# Editing a minibinder against salicylate 5-hydroxylase

The target is the small oxygenase component of bacterial salicylate 5-hydroxylase.

Target sequence: MTADILGAIDELQLRYAAALDEKDMAAWLATFSQTPTASYICTSLEAETSGQLLAMMLDDCHARLEDRVTFVTKVWAGTFQDYQTRHIVQRVKAMAEGSLISVRSNFIASYTPEETGQSGILASGYYDDLVEVTGNTARFLSKKAVMDASVLPHYLVYPL

Starting binder sequence: MKQRFFRKELNEKLKNEDQEAYHLVDYIYENISSASPKQRKKYKKAAEKLLKIAKERNAFPEVIQLLEDILKKL

The predicted pose of the binder on its target:
């Protein structure tokens, strides 16, 4: 794996984290490939290790990613207690898989509710990502967020 | 807070608005008994927005009914 390719992967994950932390859903969507089969899955470690085919968010095509943006920005906005997140992501490994790159990362997402100002952990877990690189630009073909816990301190409206 | 997981085989049958309706209604039911009048108004607005989208997209009748039922409680 070249340093340029790893740099592109890390830049992609920075754009992803920033989009969510800034609540910029258009920027979030832009981190994904335009291919119709682009996907985002959020599930739990329990579901993943048991082999159960369960997901909390199951956006298994690009149209569903677009709808995620619509629902967050047009339906959910203002309905729940607002909070600030901070995603901390550490790449664990990247492995070439033909023209794609398989990337495992650990993540911790903190949250700070506006009303209390008391910071805590919203979720921790790992990402299993499939990344395409075109020129010096990387995009997710797929992202799977696997949460350590199946029950969180706050309802997930934004993707992790 | 307990949030619904979907089985992947159900995803092939459910449209995006169907799944989101289950999440929104679950959220509202979990919180309605402790919600302030202001919060109930916000729930109502969210459910009305999603109902509009669901009707425009010809969501399953059960999903339309689910949203209409929660609106009666708000």
């Amino acid at each position: 794996m070249t340093a340029d390719i790893l740099g592109a992967i890390d830049e992609l994950q920075l754009r992803y984290a920033a989009a969510l932390d800034e609540k910029d859903m258009a920027a979030w969507l832009a981190t994904f490939s335009q291919t119709p089969t682009a996907s985002y899955i959020c599930t739990s470690l329990e579901a993943e290790t048991s082999g159960q085919l369960l997901a909390m968010m199951l956006d298994d095509c690009h149209a569903r990613l677009e709808d995620r943006v619509t629902f967050v920005t047009k339906v959910w906005a203002g309905t729940f207690q607002d909070y600030q997140t901070r995603h901390i992501v550490q790449r664990v490994k990247a492995m070439a898989e033909g023209s794609l790159i398989s990337v495992r990362s650990n993540f911790i997402a903190s949250y700070t509710p506006e009303e209390t100002g008391q910071s805590g952990i919203l979720a921790s877990g790992y990402y299993d990502d499939l990344v395409e690189v075109t020129g010096n630009t990387a995009r997710f073909l797929s992202k799977k967020a696997v949460m350590d816990a199946s029950v969180l301190p706050h309802y997930l409206v934004y993707p992790l | 807070m307990k949030q619904r997981f979907f089985r992947k085989e159900l995803n092939e049958k459910l449209k995006n608005e169907d799944q989101e309706a289950y999440h929104l209604v679950d959220y509202i039911y979990e919180n309605i008994s402790s919600a302030s009048p202001k919060q109930r108004k916000k729930y109502k607005k969210a459910a009305e927005k999603l109902l509009k989208i669901a009707k425009e997209r010809n969501a399953f009748p059960e999903v339309i009914q689910l949203l209409e039922d929660i609106l009666k409680k708000l």

All structures and binding effects described here are computed predictions rather than measurements.

## Phe5Ser + Leu24Asp

Problem: What happens when two hydrophobic binder residues turn polar?

Solution: Phe5Ser + Leu24Asp is a far poorer predicted binder than the start, which remains the current lead. Loop residue Phe5 originally rests against target Thr43, Ser44, Leu54, Ala55 and Met56, while Leu24 in helix 2 meets target Trp76. The variant cannot be placed reliably, perhaps because it loses hydrophobic packing at either site or both.

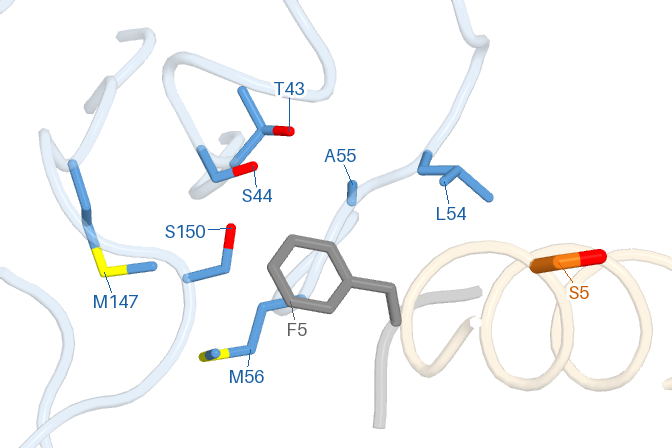
Phe5Ser overlaid on the earlier pose, with the old side chain gray, the new one orange and target residues, including Thr43, Leu54 and Met56, blue. The close-ups each come from a single predicted structure, whose polar contacts are dashed; only those that persist from model to model count as bonds in the text.

## Glu20Lys + Tyr27Gln

Problem: How does helix 2 respond to a reversed charge and an amide in place of a ring?

Solution: Glu20Lys + Tyr27Gln is expected to reduce affinity sharply. In the current lead, Glu20 forms a salt bridge with target Arg68 and a hydrogen bond with Trp76, while binder Tyr27 nestles among target Trp76, Phe80 and Tyr155. No dependable pose emerges for the variant. Charge repulsion and lost aromatic packing are both plausible causes.

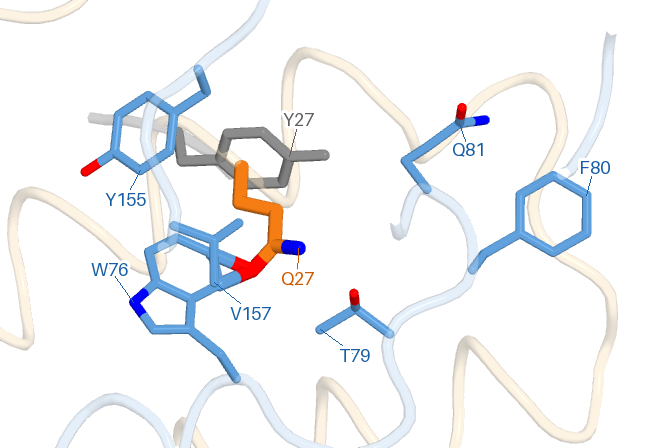
Tyr27Gln beside target Trp76, Phe80 and Tyr155.

## Lys2Met + Lys49Ile

Problem: What if two binder lysines become hydrophobic?

Solution: Lys2Met + Lys49Ile underperforms badly in silico. Met2 settles against target Val151, which Lys2 only grazes, and Ile49 in helix 3 reaches target Lys74 as well as Val75. However, the binder shifts and loses backbone hydrogen bonds to target Leu152 and Ala55, which may outweigh the added packing.

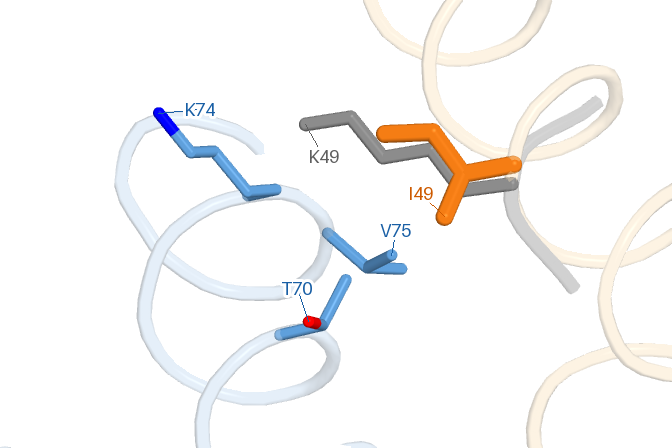
Lys49Ile near target Lys74 and Val75, with the old binder overlaid on the new pose.

## Gln3Met + Arg7Ser

Problem: What do methionine and serine do in the binder's opening loop?

Solution: Gln3Met + Arg7Ser is expected to enhance affinity and becomes the current lead. Met3 gives up glutamine's hydrogen bond to target Leu156, but adds packing with Leu152 and a backbone hydrogen bond to Ser150. Ser7 largely withdraws from target Leu54. Methionine seems suited to its nonpolar surroundings, though either edit could supply the gain.

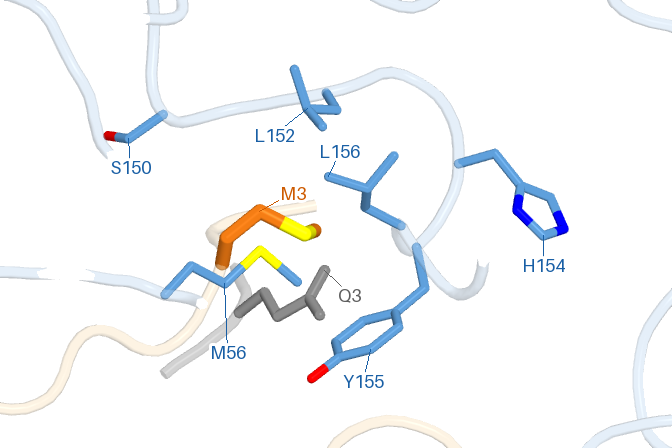
Gln3Met among target Met56, Ser150, Leu152 and Tyr155.

## Lys15Gly

Problem: Does the side chain just before helix 2 matter?

Solution: The predicted effect of Lys15Gly is positive, and the edit is carried forward. Lys15 only brushes target Arg64, and glycine makes no lasting contact. Nearby, binder Asn11 gains a hydrogen bond to target Arg64, while binder Asn16 switches from that arginine to target Asp67. A more flexible loop, or less positive charge beside the arginine, may explain the benefit.

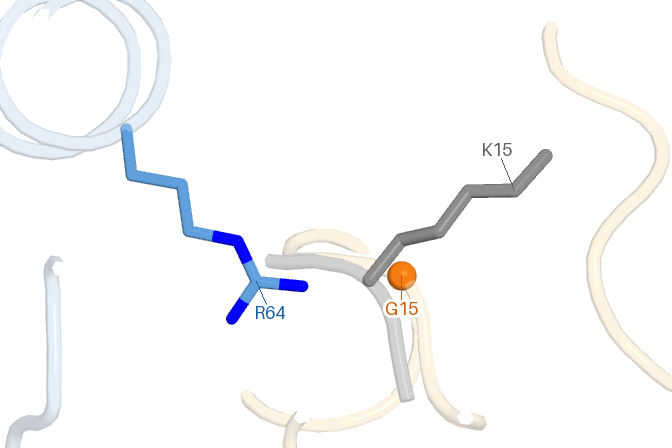
Lys15Gly beside target Arg64.

## Asn16Ser + Ala46Gly

Problem: What comes of smaller residues in helices 2 and 3?

Solution: Asn16Ser + Ala46Gly outperforms the current lead in silico and replaces it. Ser16 preserves asparagine's hydrogen bond to target Asp67 and its contact with Phe71, while Gly46 loosens contact with target Thr79. Binder Tyr27 gains a hydrogen bond to the target backbone at Gln81. Smaller residues may let the helices settle differently, but their contributions cannot be separated.

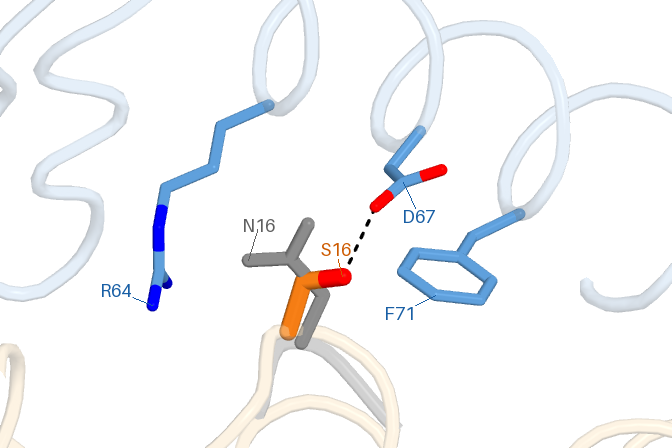
Asn16Ser near target Arg64, Asp67 and Phe71.

## Phe5Ala + Leu24Phe

Problem: What if the opening loop gives up a ring and helix 2 acquires one?

Solution: Phe5Ala + Leu24Phe leaves predicted affinity about the same and is not kept. Ala5 retains only target Ala55 from phenylalanine's broad patch, while Phe24 spreads beyond target Trp76 to Val75 and Thr79. Either the edits offset each other or both matter little.

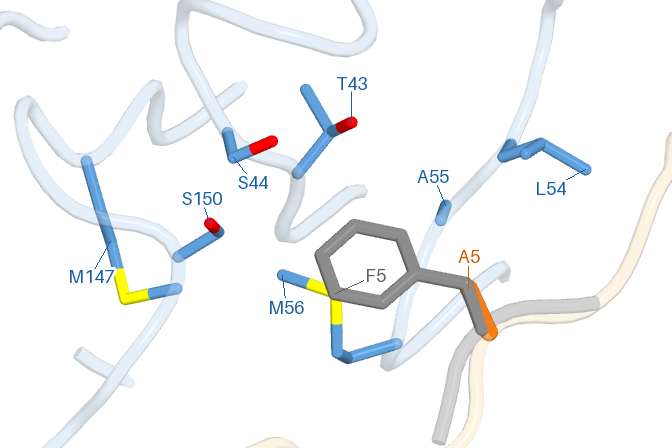
Phe5Ala against target Thr43, Leu54, Ala55 and Met56.

## Met1Tyr

Problem: How does an aromatic first residue fare?

Solution: Met1Tyr ties in silico, so the current lead stays. Both residues lie against target Tyr155 and form a backbone hydrogen bond with Leu152, an interaction that presumably depends little on the side chain.

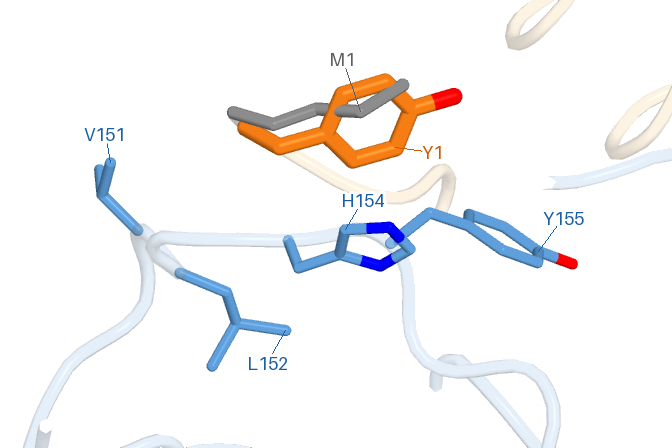
Met1Tyr beside target Leu152 and Tyr155.

## Met3Gln

Problem: What happens when binder position 3 returns to glutamine?

Solution: The predicted effect of Met3Gln is neutral, and Met3 stays. Glutamine trades the contacts with target Leu152 and Ser150 for packing and a hydrogen bond at Leu156. This suggests that methionine alone does not explain the earlier gain with Arg7Ser, although the binder has since changed elsewhere.

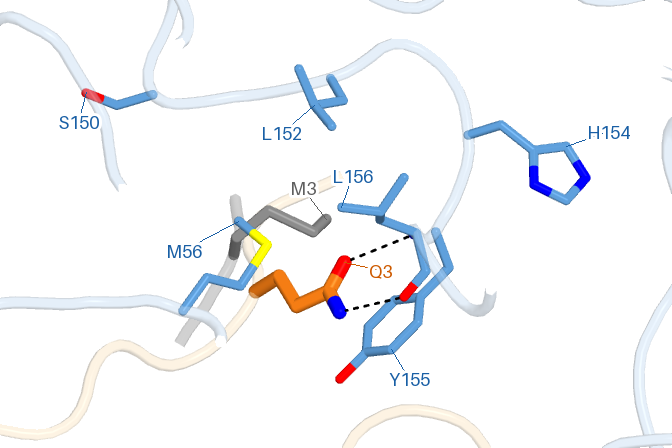
Met3Gln among target Ser150, Leu152 and Leu156.

## Phe5Glu + Ser16Val

Problem: What do an acid in the opening loop and a valine in helix 2 bring?

Solution: Phe5Glu + Ser16Val is a much poorer predicted binder. Glu5 holds on to only target Leu54, Val16 loses serine's hydrogen bond to target Asp67, and the binder moves. Placing a charge on a largely nonpolar patch is probably costly, though valine may share the blame.

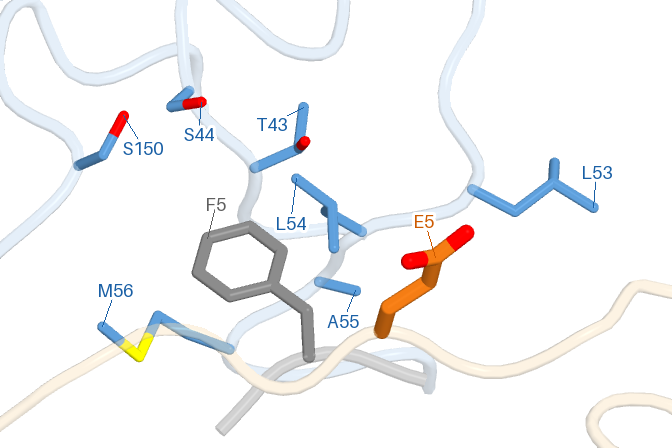
Phe5Glu near target Leu54, Ala55 and Met56.

## Phe5Asn + Tyr43Gln

Problem: How do neutral amides compare with two of the binder's aromatics?

Solution: Phe5Asn + Tyr43Gln is expected to reduce affinity. Asn5 keeps only target Leu54. In helix 3, Gln43 gains a hydrogen bond to the backbone of target Thr79, a residue tyrosine hardly reaches. Lost loop packing may be responsible, but the glutamine could also carry a cost.

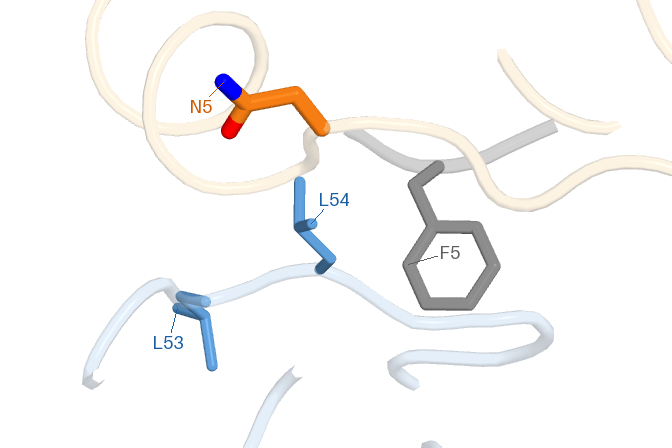
Phe5Asn near target Leu53 and Leu54, with the old binder overlaid on the new pose.

## Met3Gln + Asn58Lys

Problem: Does pairing glutamine at position 3 with a loop lysine change anything?

Solution: Met3Gln + Asn58Lys is a comparable predicted binder and is set aside. Gln3 again hydrogen-bonds to the backbone of target Leu156, and neither residue at binder position 58 steadily engages the target.

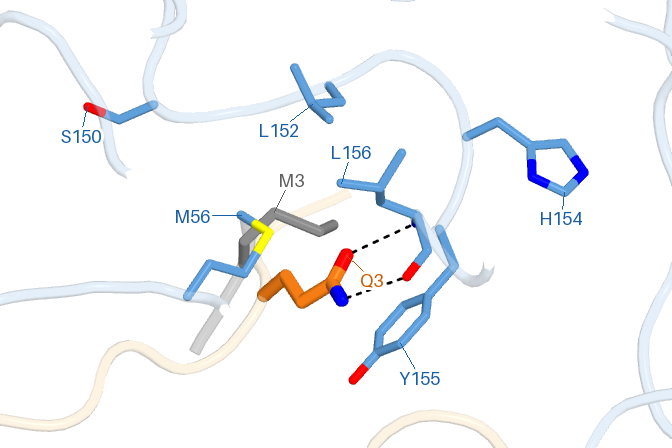
Met3Gln beside target Met56, Tyr155 and Leu156.

## Arg57His

Problem: How much does the arginine in helix 3 contribute?

Solution: Arg57His is expected to leave affinity essentially unchanged, so Arg57 remains. Its salt bridge to target Asp67 disappears, and histidine offers no replacement. The bridge may be worth little, as often happens when water competes for both charges.

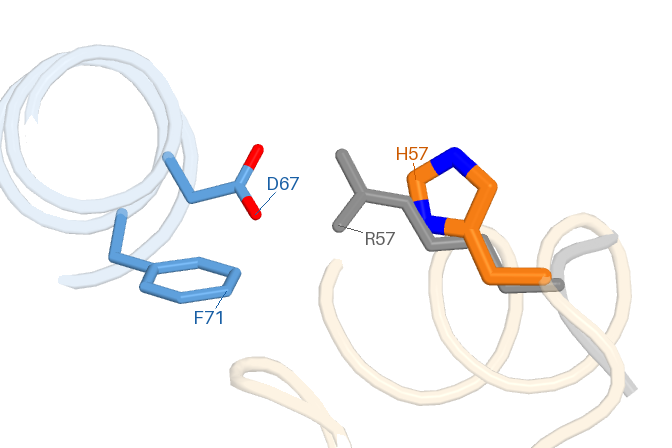
Arg57His near target Asp67 and Phe71.

## Leu24Phe

Problem: What does phenylalanine at binder position 24 do alone?

Solution: Leu24Phe matches the current lead in silico and is not adopted. The ring again adds target Val75 and Thr79 to leucine's contact with Trp76, without a net benefit. That weakens the idea that it compensates for Phe5Ala, and suggests alanine is simply tolerated there.

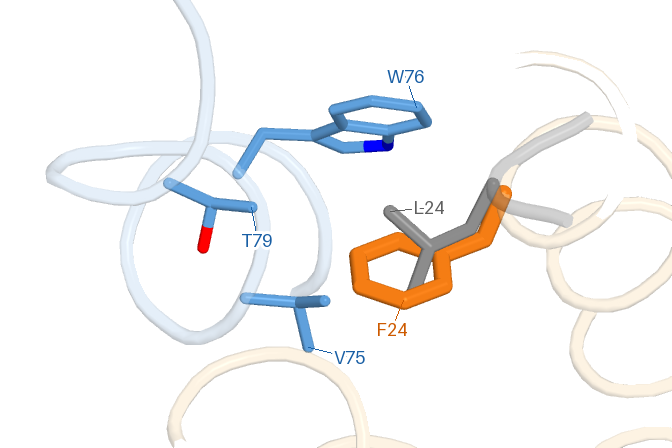
Leu24Phe against target Val75, Trp76 and Thr79.

## Met3Ser + Glu17Leu

Problem: What follows from shortening residue 3 and removing a charge from helix 2?

Solution: The predicted effect of Met3Ser + Glu17Leu is negative. Leu17 still touches target Phe71 and removes a like charge near Asp67. Ser3, however, keeps only target Met56, and binder His23 loses its packing with target Met56 and Tyr155. Thinner packing may cost more than the charge relief returns.

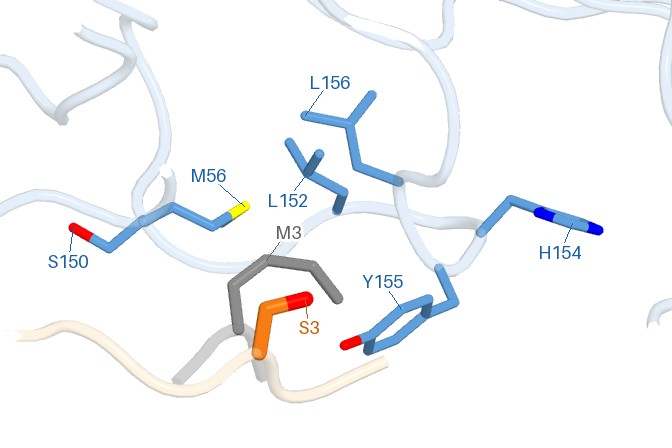
Met3Ser among target Met56, Leu152 and Tyr155.

## Tyr43Arg

Problem: How does arginine fare at binder position 43?

Solution: Tyr43Arg underperforms in silico. Arginine makes fuller contact with target Thr79, but hydrogen bonds vanish between binder Gln39 and target Thr79, and between binder His23 and target Tyr155. Tyrosine may therefore help indirectly, by keeping the helices in position.

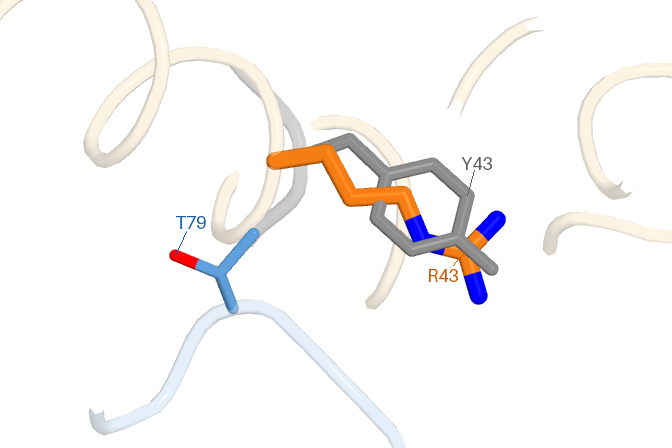
Tyr43Arg beside target Thr79.

## Leu50Met

Problem: What does a more flexible hydrophobic residue do in helix 3?

Solution: Leu50Met has no clear predicted effect, and leucine stays. Both side chains cover target Phe71 and Val75, so the patch seems to accept either shape.

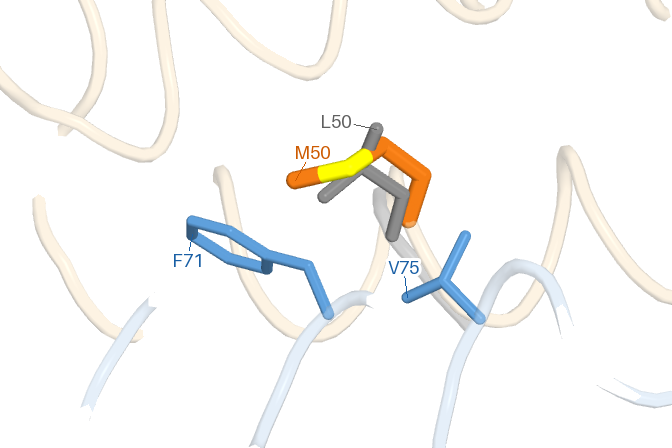
Leu50Met against target Phe71 and Val75.

## Phe5Tyr + Leu50Ile

Problem: What happens with an added hydroxyl at position 5 and different branching at 50?

Solution: Phe5Tyr + Leu50Ile performs on par with the current lead in silico and is not kept. Tyr5 still covers target Leu54, Ala55 and Met56 and adds hydrogen bonds to Ser44 and Glu46. Ile50 retains target Phe71 and Val75. The new bonds may only repay the cost of shedding water.

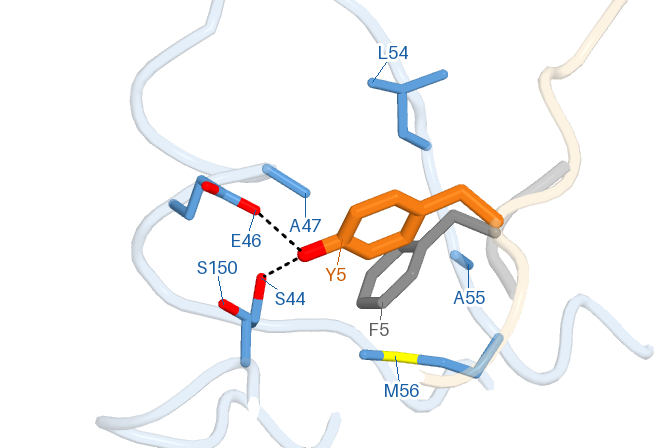
Phe5Tyr near target Ser44, Glu46, Leu54 and Met56.

## Gln3Met + Arg7Ser + Lys15Gly + Asn16Ser + Ala46Gly

The best design overall carries these five edits and is a far better predicted binder than the start, with a confidently modelled interface.

Final sequence: MKMRFFSKELNEKLGSEDQEAYHLVDYIYENISSASPKQRKKYKKGAEKLLKIAKERNAFPEVIQLLEDILKKL

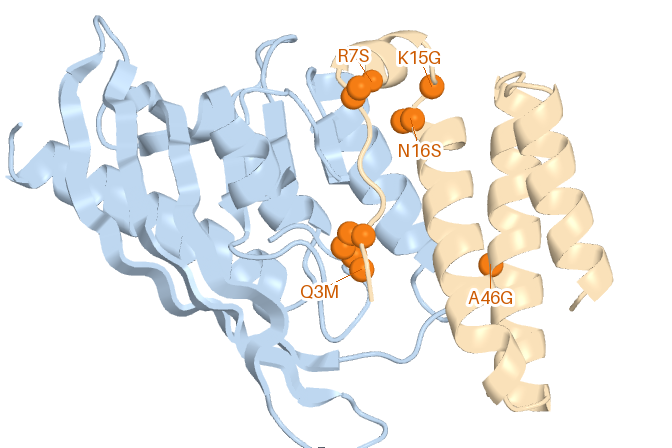
The final complex, with the target pale blue, the binder pale orange and side chains that differ from the start as orange spheres.

## What this target wants from a binder

The predictions favor an opening segment whose backbone hydrogen-bonds to target Leu152, Ala55 and Leu53. Binder position 3 suits a long side chain, either methionine or glutamine. Position 5 accepts phenylalanine, tyrosine or apparently alanine, whereas variants with serine, asparagine or glutamate there all fare worse, each alongside a second edit.

In the binder's helices, the modelled interface rests on an acid at 20 facing target Arg68, an aromatic at 27 and a hydrophobic residue at 24 against target Trp76, and an aliphatic side chain at 50 over target Phe71 and Val75. The predictions also favor glycine at binder position 15, serine at 16 together with glycine at 46, and tyrosine over arginine at 43.

They argue against stripping the hydrophobic and aromatic contacts, or adding packing at the expense of hydrogen bonds to the target backbone. An extra contact alone does not guarantee higher predicted affinity.